Nanobody replacements at a helical site on a Rhodobacterales globin domain

An arginine flanked by methionine and histidine on one helix marked the binding site on the target, a globin domain-containing protein from Rhodobacterales. The binder was a nanobody (VHH) of 119 residues. All structures and binding outcomes described here were predicted by computation, and none was measured in an assay.

Target sequence: MTPDEIKALQMNFARIYPVKHSVAKSFYDKLFELAPGVRALFPDDMREQREKLADTLAFIVKNLDQPDKMELAVSSMARRHAGYGALPSHLPVVGEALIFALEDQSAGQMTPLEHDAWLKAYGRISDMMVDQLPKEG

Starting nanobody: QVQLAETGGGLVQPGGARTLSCAASESISSILFIGWYRQAPGKPRELVAEINFLGGTRYGDSLKGRFTISRDNAANTVNLQMNNLAPEDTALYYCNAFVIREDDAGDYWGQGTQVTVSS

The predicted pose of the binder on its target:
């Protein structure tokens, strides 16, 4: 990612930071709409899950310019998700739900540069995660 | 930043039982994944048991039904009940915590506690 793309993403996240828990709610609502079959991987009460997603987003955004630190954390997280049933085929729909939630909570103020920067950031996270997930068939 | 302290190791007879305890310097309800790994001499470290912040658990493949992980929120500990111990369970047992927060992310490890099952 370029410095301008990182800055654009960080500026968008600064605007949505006060509502990051609403972003997390929008994400899970959309994820379960797009892929009802993954709902069984999650608890009935989603409050703690939403809080951890919000913390994870903040960490990712803050560390976009520190790829070694990011890779260590993401790889460790991905290895554990494999143990709880995550598959590479889940990652595209997760990305779609994430971009939707960010747009949903940006009050129409997400620029094309910001949107593309989020797509690139998720693409890099997704690539790191695929390396740790089971190969599908 | 997260400090972990293991207790409960020692010498055990074959077929015996033992409970290991891991105390954390922070609330265990705020830790994404916390659990136990073990390493026998000359072997790689391996997962024994893990519990996530939502109460879900996973276990190492060779440990089916003999080991149980649980958390005690009041004591702020994660406990490993080990039953029907055999000499192959002899290892250094490590508590591990994985955390992601806005300013802090990564794996944290305790110093380990030795469990030795007499042959």
């Amino acid at each position: 990612m370029t410095p301008d793309e990182i800055k654009a993403l960080q500026m968008n996240f600064a605007r949505i930071y006060p509502v990051k828990h609403s972003v997390a709610k929008s994400f899970y609502d959309k994820l379960f709409e797009l892929a009802p079959g993954v709902r069984a991987l999650f608890p009935d009460d989603m409050r703690e899950q939403r809080e951890k997603l919000a913390d994870t987003l903040a960490f990712i955004v803050k560390n976009l310019d520190q790829p070694d630190k990011m890779e260590l954390a993401v790889s460790s997280m991905a290895r554990r998700h494999a143990g709880y049933g995550a598959l590479p085929s889940h990652l595209p729909v997760v990305g779609e739900a994430l971009i939707f939630a960010l747009e949903d909570q940006s009050a129409g103020q997400m620029t094309p540069l910001e949107h593309d920067a989020w797509l690139k950031a998720y693409g890099r996270i997704s690539d790191m995660m695929v390396d740790q997930l089971p190969k599908e068939g | 930043q997260v400090q972990l302290a293991e207790t409960g190791g020692g010498l055990v007879q074959p077929g015996g039982a033992r409970t290991l305890s891991c105390a954390a310097s922070e609330s265990i309800s705020s830790i994404l994944f916390i659990g136990w790994y073990r390493q026998a001499p000359g072997k790689p470290r391996e997962l024994v048991a893990e519990i996530n912040f939502l109460g879900g658990t996973r276990y190492g493949d060779s440990l089916k039904g003999r080991f149980t992980i649980s958390r005690d929120n009041a004591a702020n500990t994660v406990n490993l009940q080990m039953n029907n111990l055999a000499p192959e369970d002899t290892a250094l047992y490590y508590c591990n915590a994985f955390v992601i927060r806005e300013d802090d992310a990564g794996d944290y490890w305790g110093q380990g506690t030795q469990v030795t099952v007499s042959s």

Residues were numbered sequentially along each chain, without an antibody numbering scheme. In the starting model that arginine, target R80, formed salt bridges with binder E50 and D107, hydrogen-bonded to N96 and lay against F33 and F98. The binder's CDR1 also met target K52, CDR2 reached from P43 and E48 to Y84, and CDR3 extended over F59 toward Y17 and K62. Each design was made from the best so far, the incumbent, and compared with it.

Design 1, L54→A/G56→V in CDR2, was predicted to bind worse than the start. Binder L54 had rested on target P43, while G56 had only grazed target Y84. The variant could not be docked with confidence, so the cause remained open, and both replacements were dropped.

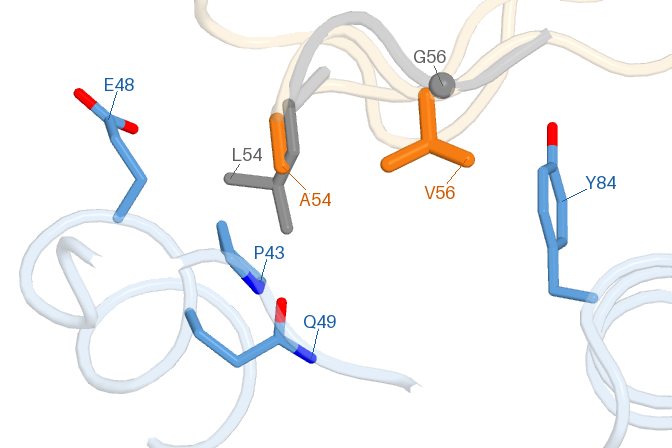
L54→A/G56→V near target P43, E48, Q49 and Y84, with old side chains in gray, new ones in orange and target residues in blue. Here and below, any dashes link polar atoms that lie close in one sampled model; the text counts only contacts that most of the models share.

Design 2 combined F33→I in CDR1 with R101→S in CDR3 and was also predicted to bind worse. The ring of binder F33 had lain against target R80 and Y84, whereas R101 had scarcely reached target D55 and F59. Losing the ring was the more plausible cause, but no reliable pose emerged and neither replacement was tested alone. Neither was kept.

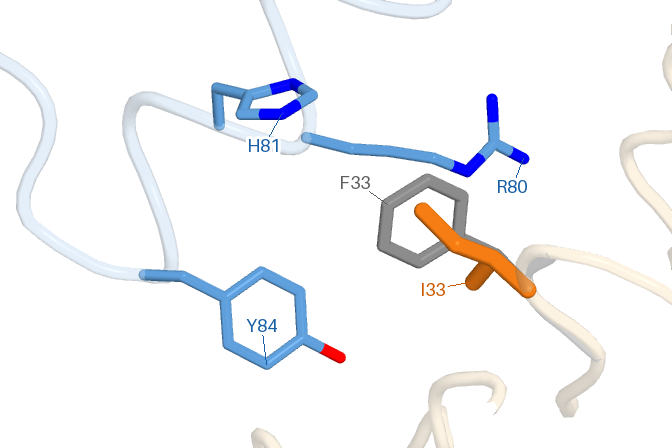
F33→I beside target R80, H81 and Y84, with the variant laid onto the earlier design's pose.

With S29→A in CDR1, design 3 was predicted to bind about as well as the start. Serine and alanine both only brushed target K52, suggesting that the hydroxyl contributed little. Binder I100 picked up a contact with target M77, but the starting design remained the incumbent.

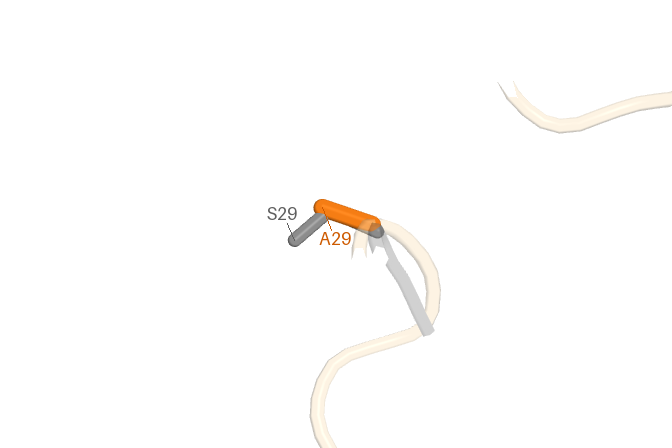
S29→A, with no target residue close enough to be drawn.

Design 4, L54→P/R101→T, was predicted to bind better and became the incumbent. Proline sat against target P43 as leucine had, and threonine stayed as marginal to target D55 and F59 as arginine had been. These contacts did not explain the gain. Proline may have stiffened CDR2, although its effect was not separated from that of the threonine.

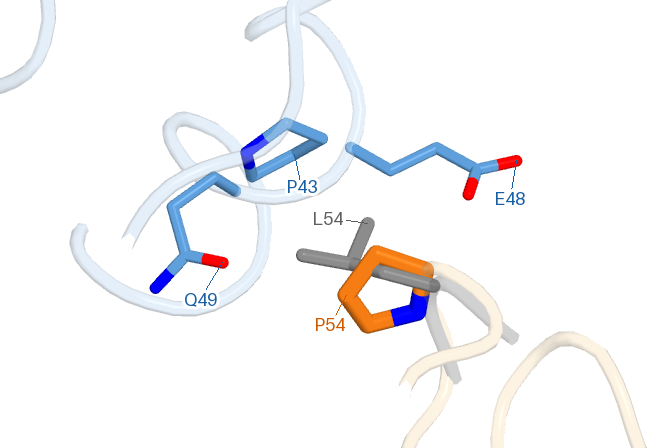
L54→P next to target P43, E48 and Q49.

For design 5, R58→K/N96→D, predicted binding was essentially unchanged. In CDR2, binder R58 had lain close to the like-charged target R80. Lysine instead hydrogen-bonded to the backbone of target R80 and A82 while staying against G83 and Y84. In CDR3, aspartate turned the hydrogen bond between binder N96 and target R80 into a salt bridge. With E50 and D107 already paired to that arginine, another acid may have had little to add. The incumbent stood.

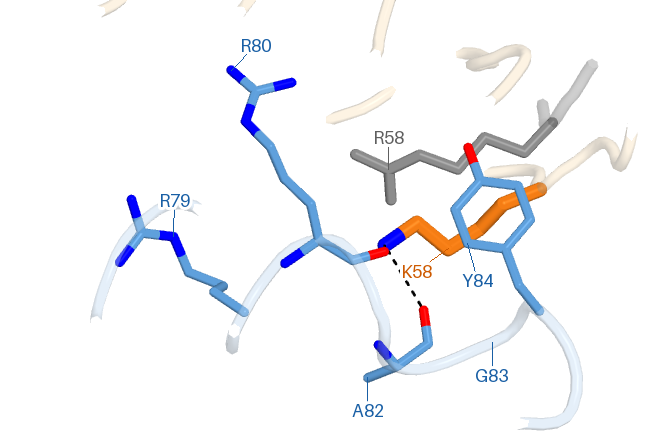
R58→K alongside target R80, A82, G83 and Y84.

Design 6 carried F33→L/I51→L and was predicted to bind far worse. Binder F33 had covered target R80 and Y84, while I51 in CDR2 had only skimmed Y84. The model gave no trustworthy pose. As in design 2, an aliphatic side chain may have been a poor substitute for the flat ring, but an effect of I51→L on the nanobody's own packing could not be excluded. The pair was discarded.

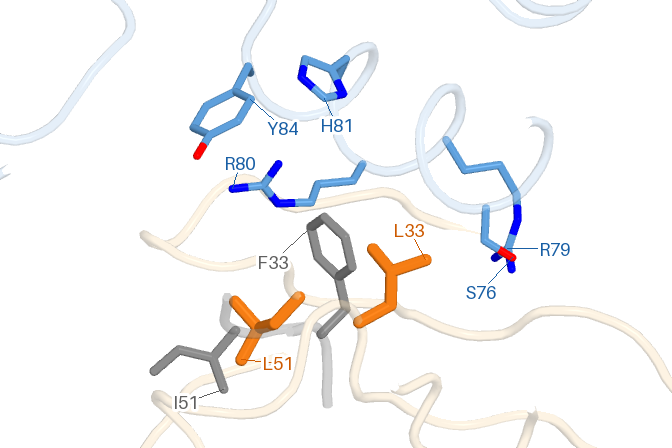
F33→L/I51→L facing target R80, H81 and Y84.

G56→R alone, in design 7, was predicted to bind better. Where glycine had hardly reached target Y84, arginine lay against that residue and hydrogen-bonded to its backbone. A side chain here appeared to fill unused space at the edge of the site, outweighing the loss of contact between binder F53 and target Q49. The replacement was carried forward.

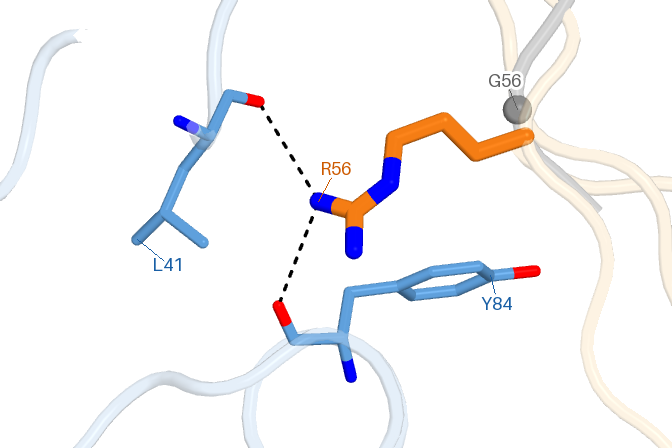
G56→R near target L41 and Y84.

Design 8 introduced L32→N in CDR1 and V99→N in CDR3, and was predicted to bind better than design 7. Binder N32 kept the leucine's contact with target K52 and added a hydrogen bond to it. N99 came just within reach of the same lysine, where valine had made no consistent target contact. Amide oxygens can accept hydrogen bonds from lysine, which may explain the gain, though the two shares were not resolved. Binder F53 regained target Q49, and E50 lost its packing against target R80. This design became the incumbent.

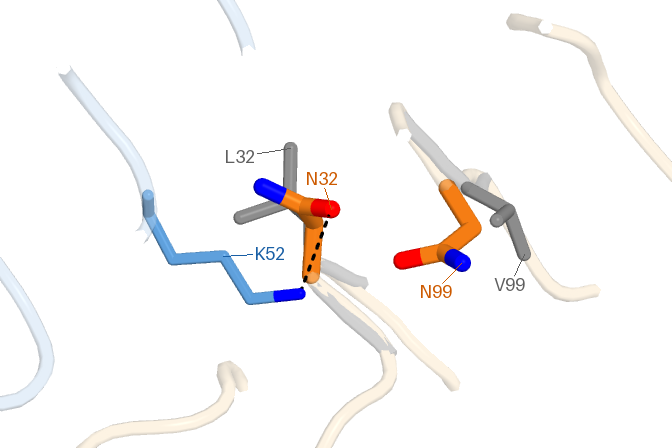
L32→N/V99→N around target K52.

Design 9, S29→N, was predicted to bind neither better nor worse. Neither serine nor asparagine held a lasting contact with the target, consistent with a peripheral position in this pose. The replacement was not adopted.

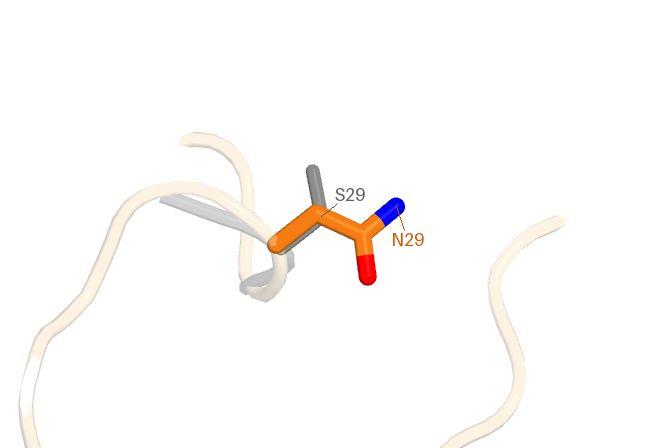
S29→N, shown without target residues because none was near enough.

The CDR2 pair F53→Y/R58→K made up design 10, which was predicted to bind worse. Tyrosine kept the phenylalanine's contacts with target E48, Q49 and K52 and added a hydrogen bond to the E48 backbone. Lysine again bonded to the backbone of target R80 and A82, but binder R56 lost a hydrogen bond it had by then formed with the backbone of target L41. Since R58→K had been tolerated in design 5, suspicion fell on the tyrosine, although the backgrounds differed. Design 8 remained the incumbent.

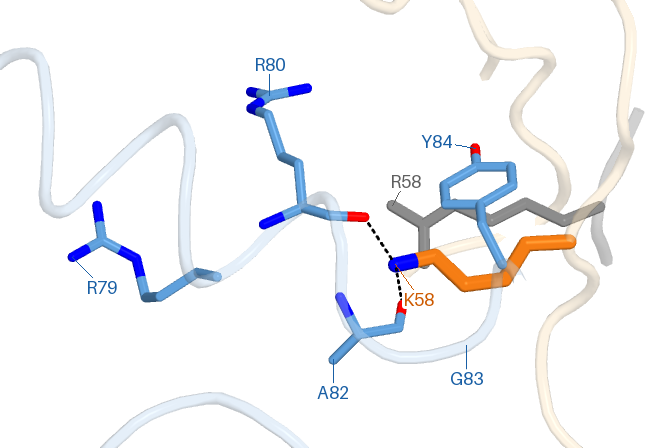
R58→K adjacent to target R80, A82, G83 and Y84.

Design 11, F33→M/E102→Q, was predicted to bind worse and was set aside. Methionine touched target R80, H81 and Y84, as the ring had in the incumbent. In CDR3, binder E102 had formed salt bridges with target K20 and K62, hydrogen-bonded to Y17 and rested against Y17, D55 and A58. Glutamine retained only hydrogen bonds to Y17 and K20. Losing the salt bridges may have cost more than was gained by removing a like charge near target D55, but the missing ring could also have contributed.

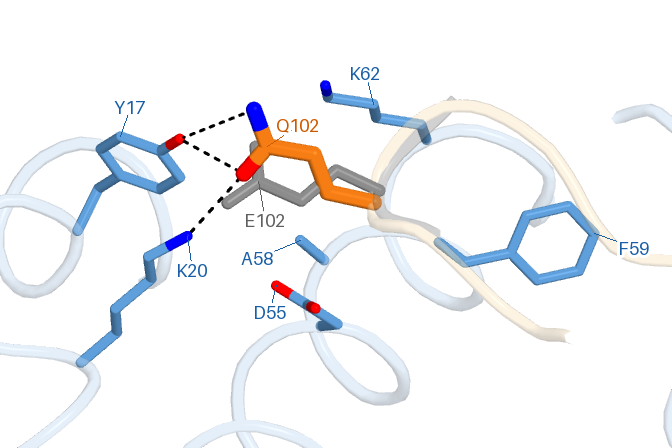
E102→Q among target Y17, K20, D55 and K62.

With S29→N/F53→N, design 12 was predicted to bind better and took over as the incumbent. Binder F53 had lain across the polar target residues E48, Q49 and K52. N53 kept the K52 contact and hydrogen-bonded to Q49 through both side chain and backbone, while N29 now met E48. Because S29→N alone had been neutral, F53→N was the likelier driver, presumably by offering a small amide to a polar surface.

The surrounding contacts shifted as well. Binder P54 moved from target P43 to F42, and new backbone hydrogen bonds joined binder E50 to target Y84 and binder I100 to target K52. Hydrogen bonds from binder R56 to target L41 and from binder D107 to target S76 were lost.

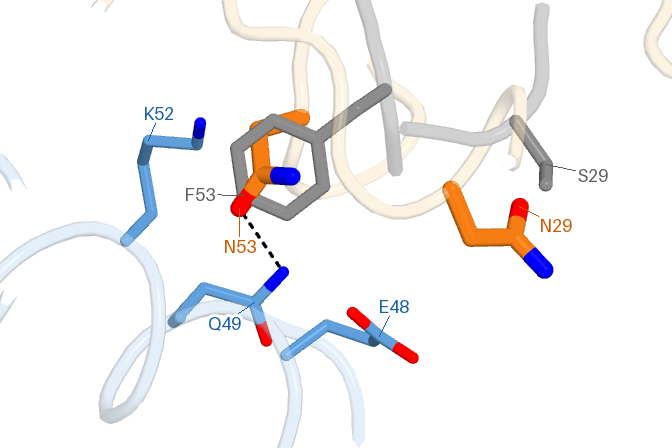
S29→N/F53→N by target E48, Q49 and K52.

Design 13, R56→M, was predicted to bind much like the incumbent. Methionine lay against target L41 and Y84 just as arginine had, which suggested that the positive charge was dispensable. Arginine was retained.

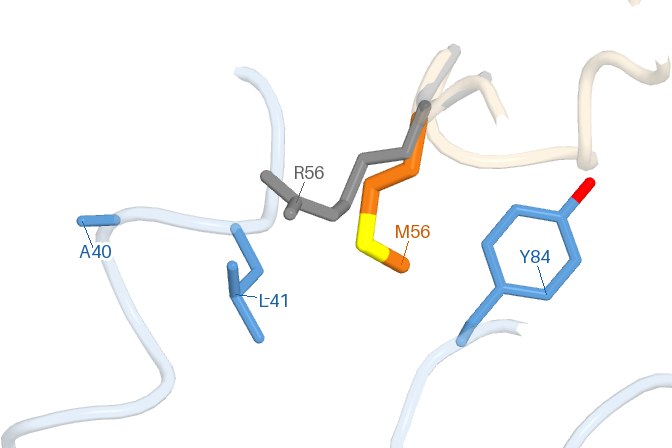
R56→M with target A40, L41 and Y84.

R56→N, in design 14, likewise left predicted binding about the same. Asparagine preserved the contacts with target L41 and Y84 and added a hydrogen bond to the L41 backbone, without evident benefit. Covering these residues seemed to matter more than the chemistry of the side chain. The incumbent was unchanged.

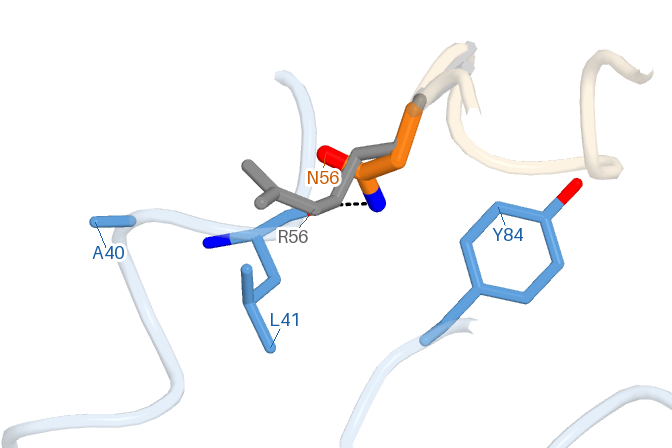
R56→N close to target A40, L41 and Y84.

Design 15, F98→A/D104→Y in CDR3, was predicted to bind far worse. Binder F98 had been seated on target S76, M77 and R80, whereas alanine hardly reached M77 and R80. Position 104 only grazed target F59 with either side chain. The space vacated by the ring was therefore the likelier cause, although it was not isolated. Neither replacement was kept.

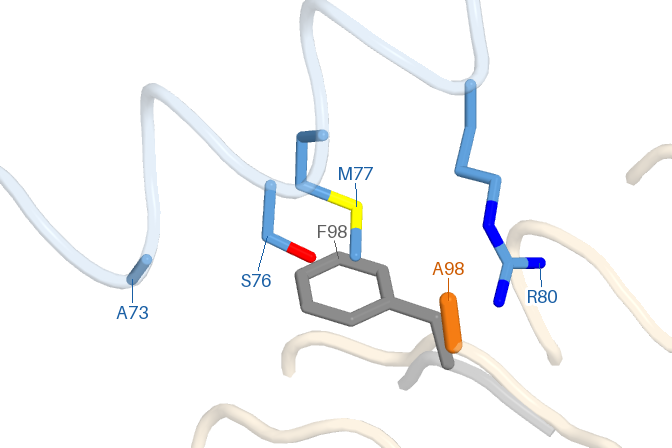
F98→A opposite target S76, M77 and R80.

The single CDR3 replacement I100→Y, design 16, was predicted to bind far worse and was rejected. Isoleucine had fitted against target T56 and F59, with a backbone hydrogen bond to K52. Tyrosine kept T56 and reached M77, but lost both F59 and that bond. Binder N29 also left target E48, N53 lost its backbone bond to target Q49, and P54 slipped from target F42 back to P43. The larger ring apparently did not fit and displaced the neighboring loops.

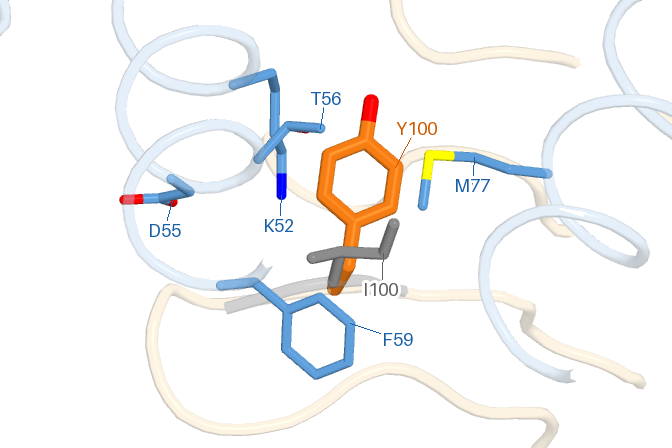
I100→Y amid target K52, T56, F59 and M77.

Design 12 was the best overall, with a confidently modelled interface, and was predicted to bind far better than the start. It carried S29→N/L32→N/F53→N/L54→P/G56→R/V99→N/R101→T.

Final nanobody: QVQLAETGGGLVQPGGARTLSCAASESINSINFIGWYRQAPGKPRELVAEINNPGRTRYGDSLKGRFTISRDNAANTVNLQMNNLAPEDTALYYCNAFNITEDDAGDYWGQGTQVTVSS

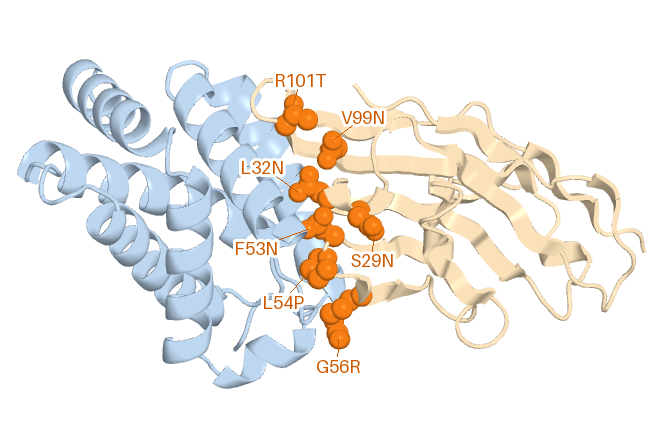
The whole final complex, with the target in pale blue, the binder in pale orange and the side chains that differ from the start as orange spheres.

Overall, the predictions favored a nonpolar core with polar partners around it. Binder F33 and F98 supplied rings against target R80 and its neighbors, while E50, N96 and D107 met its charge. The branched aliphatic I100 suited target T56 and F59, and the acids E102 and D103 paired with the target's K20 and K62 patch. Around target Q49 and K52, small amides were favored at binder positions 32, 53 and 99. Position 56 benefited from a side chain against target L41 and Y84, with arginine, methionine and asparagine serving similarly. P54 and T101 were supported only as a pair.

The predictions argued most directly against tyrosine at binder position 100. On the less certain evidence of paired replacements, they also disfavored removing the ring at 33 or 98, neutralizing E102 and placing tyrosine at 53. They favored preserving the close fit of the core over adding hydrogen bonds or salt bridges, which did not by themselves ensure better predicted binding.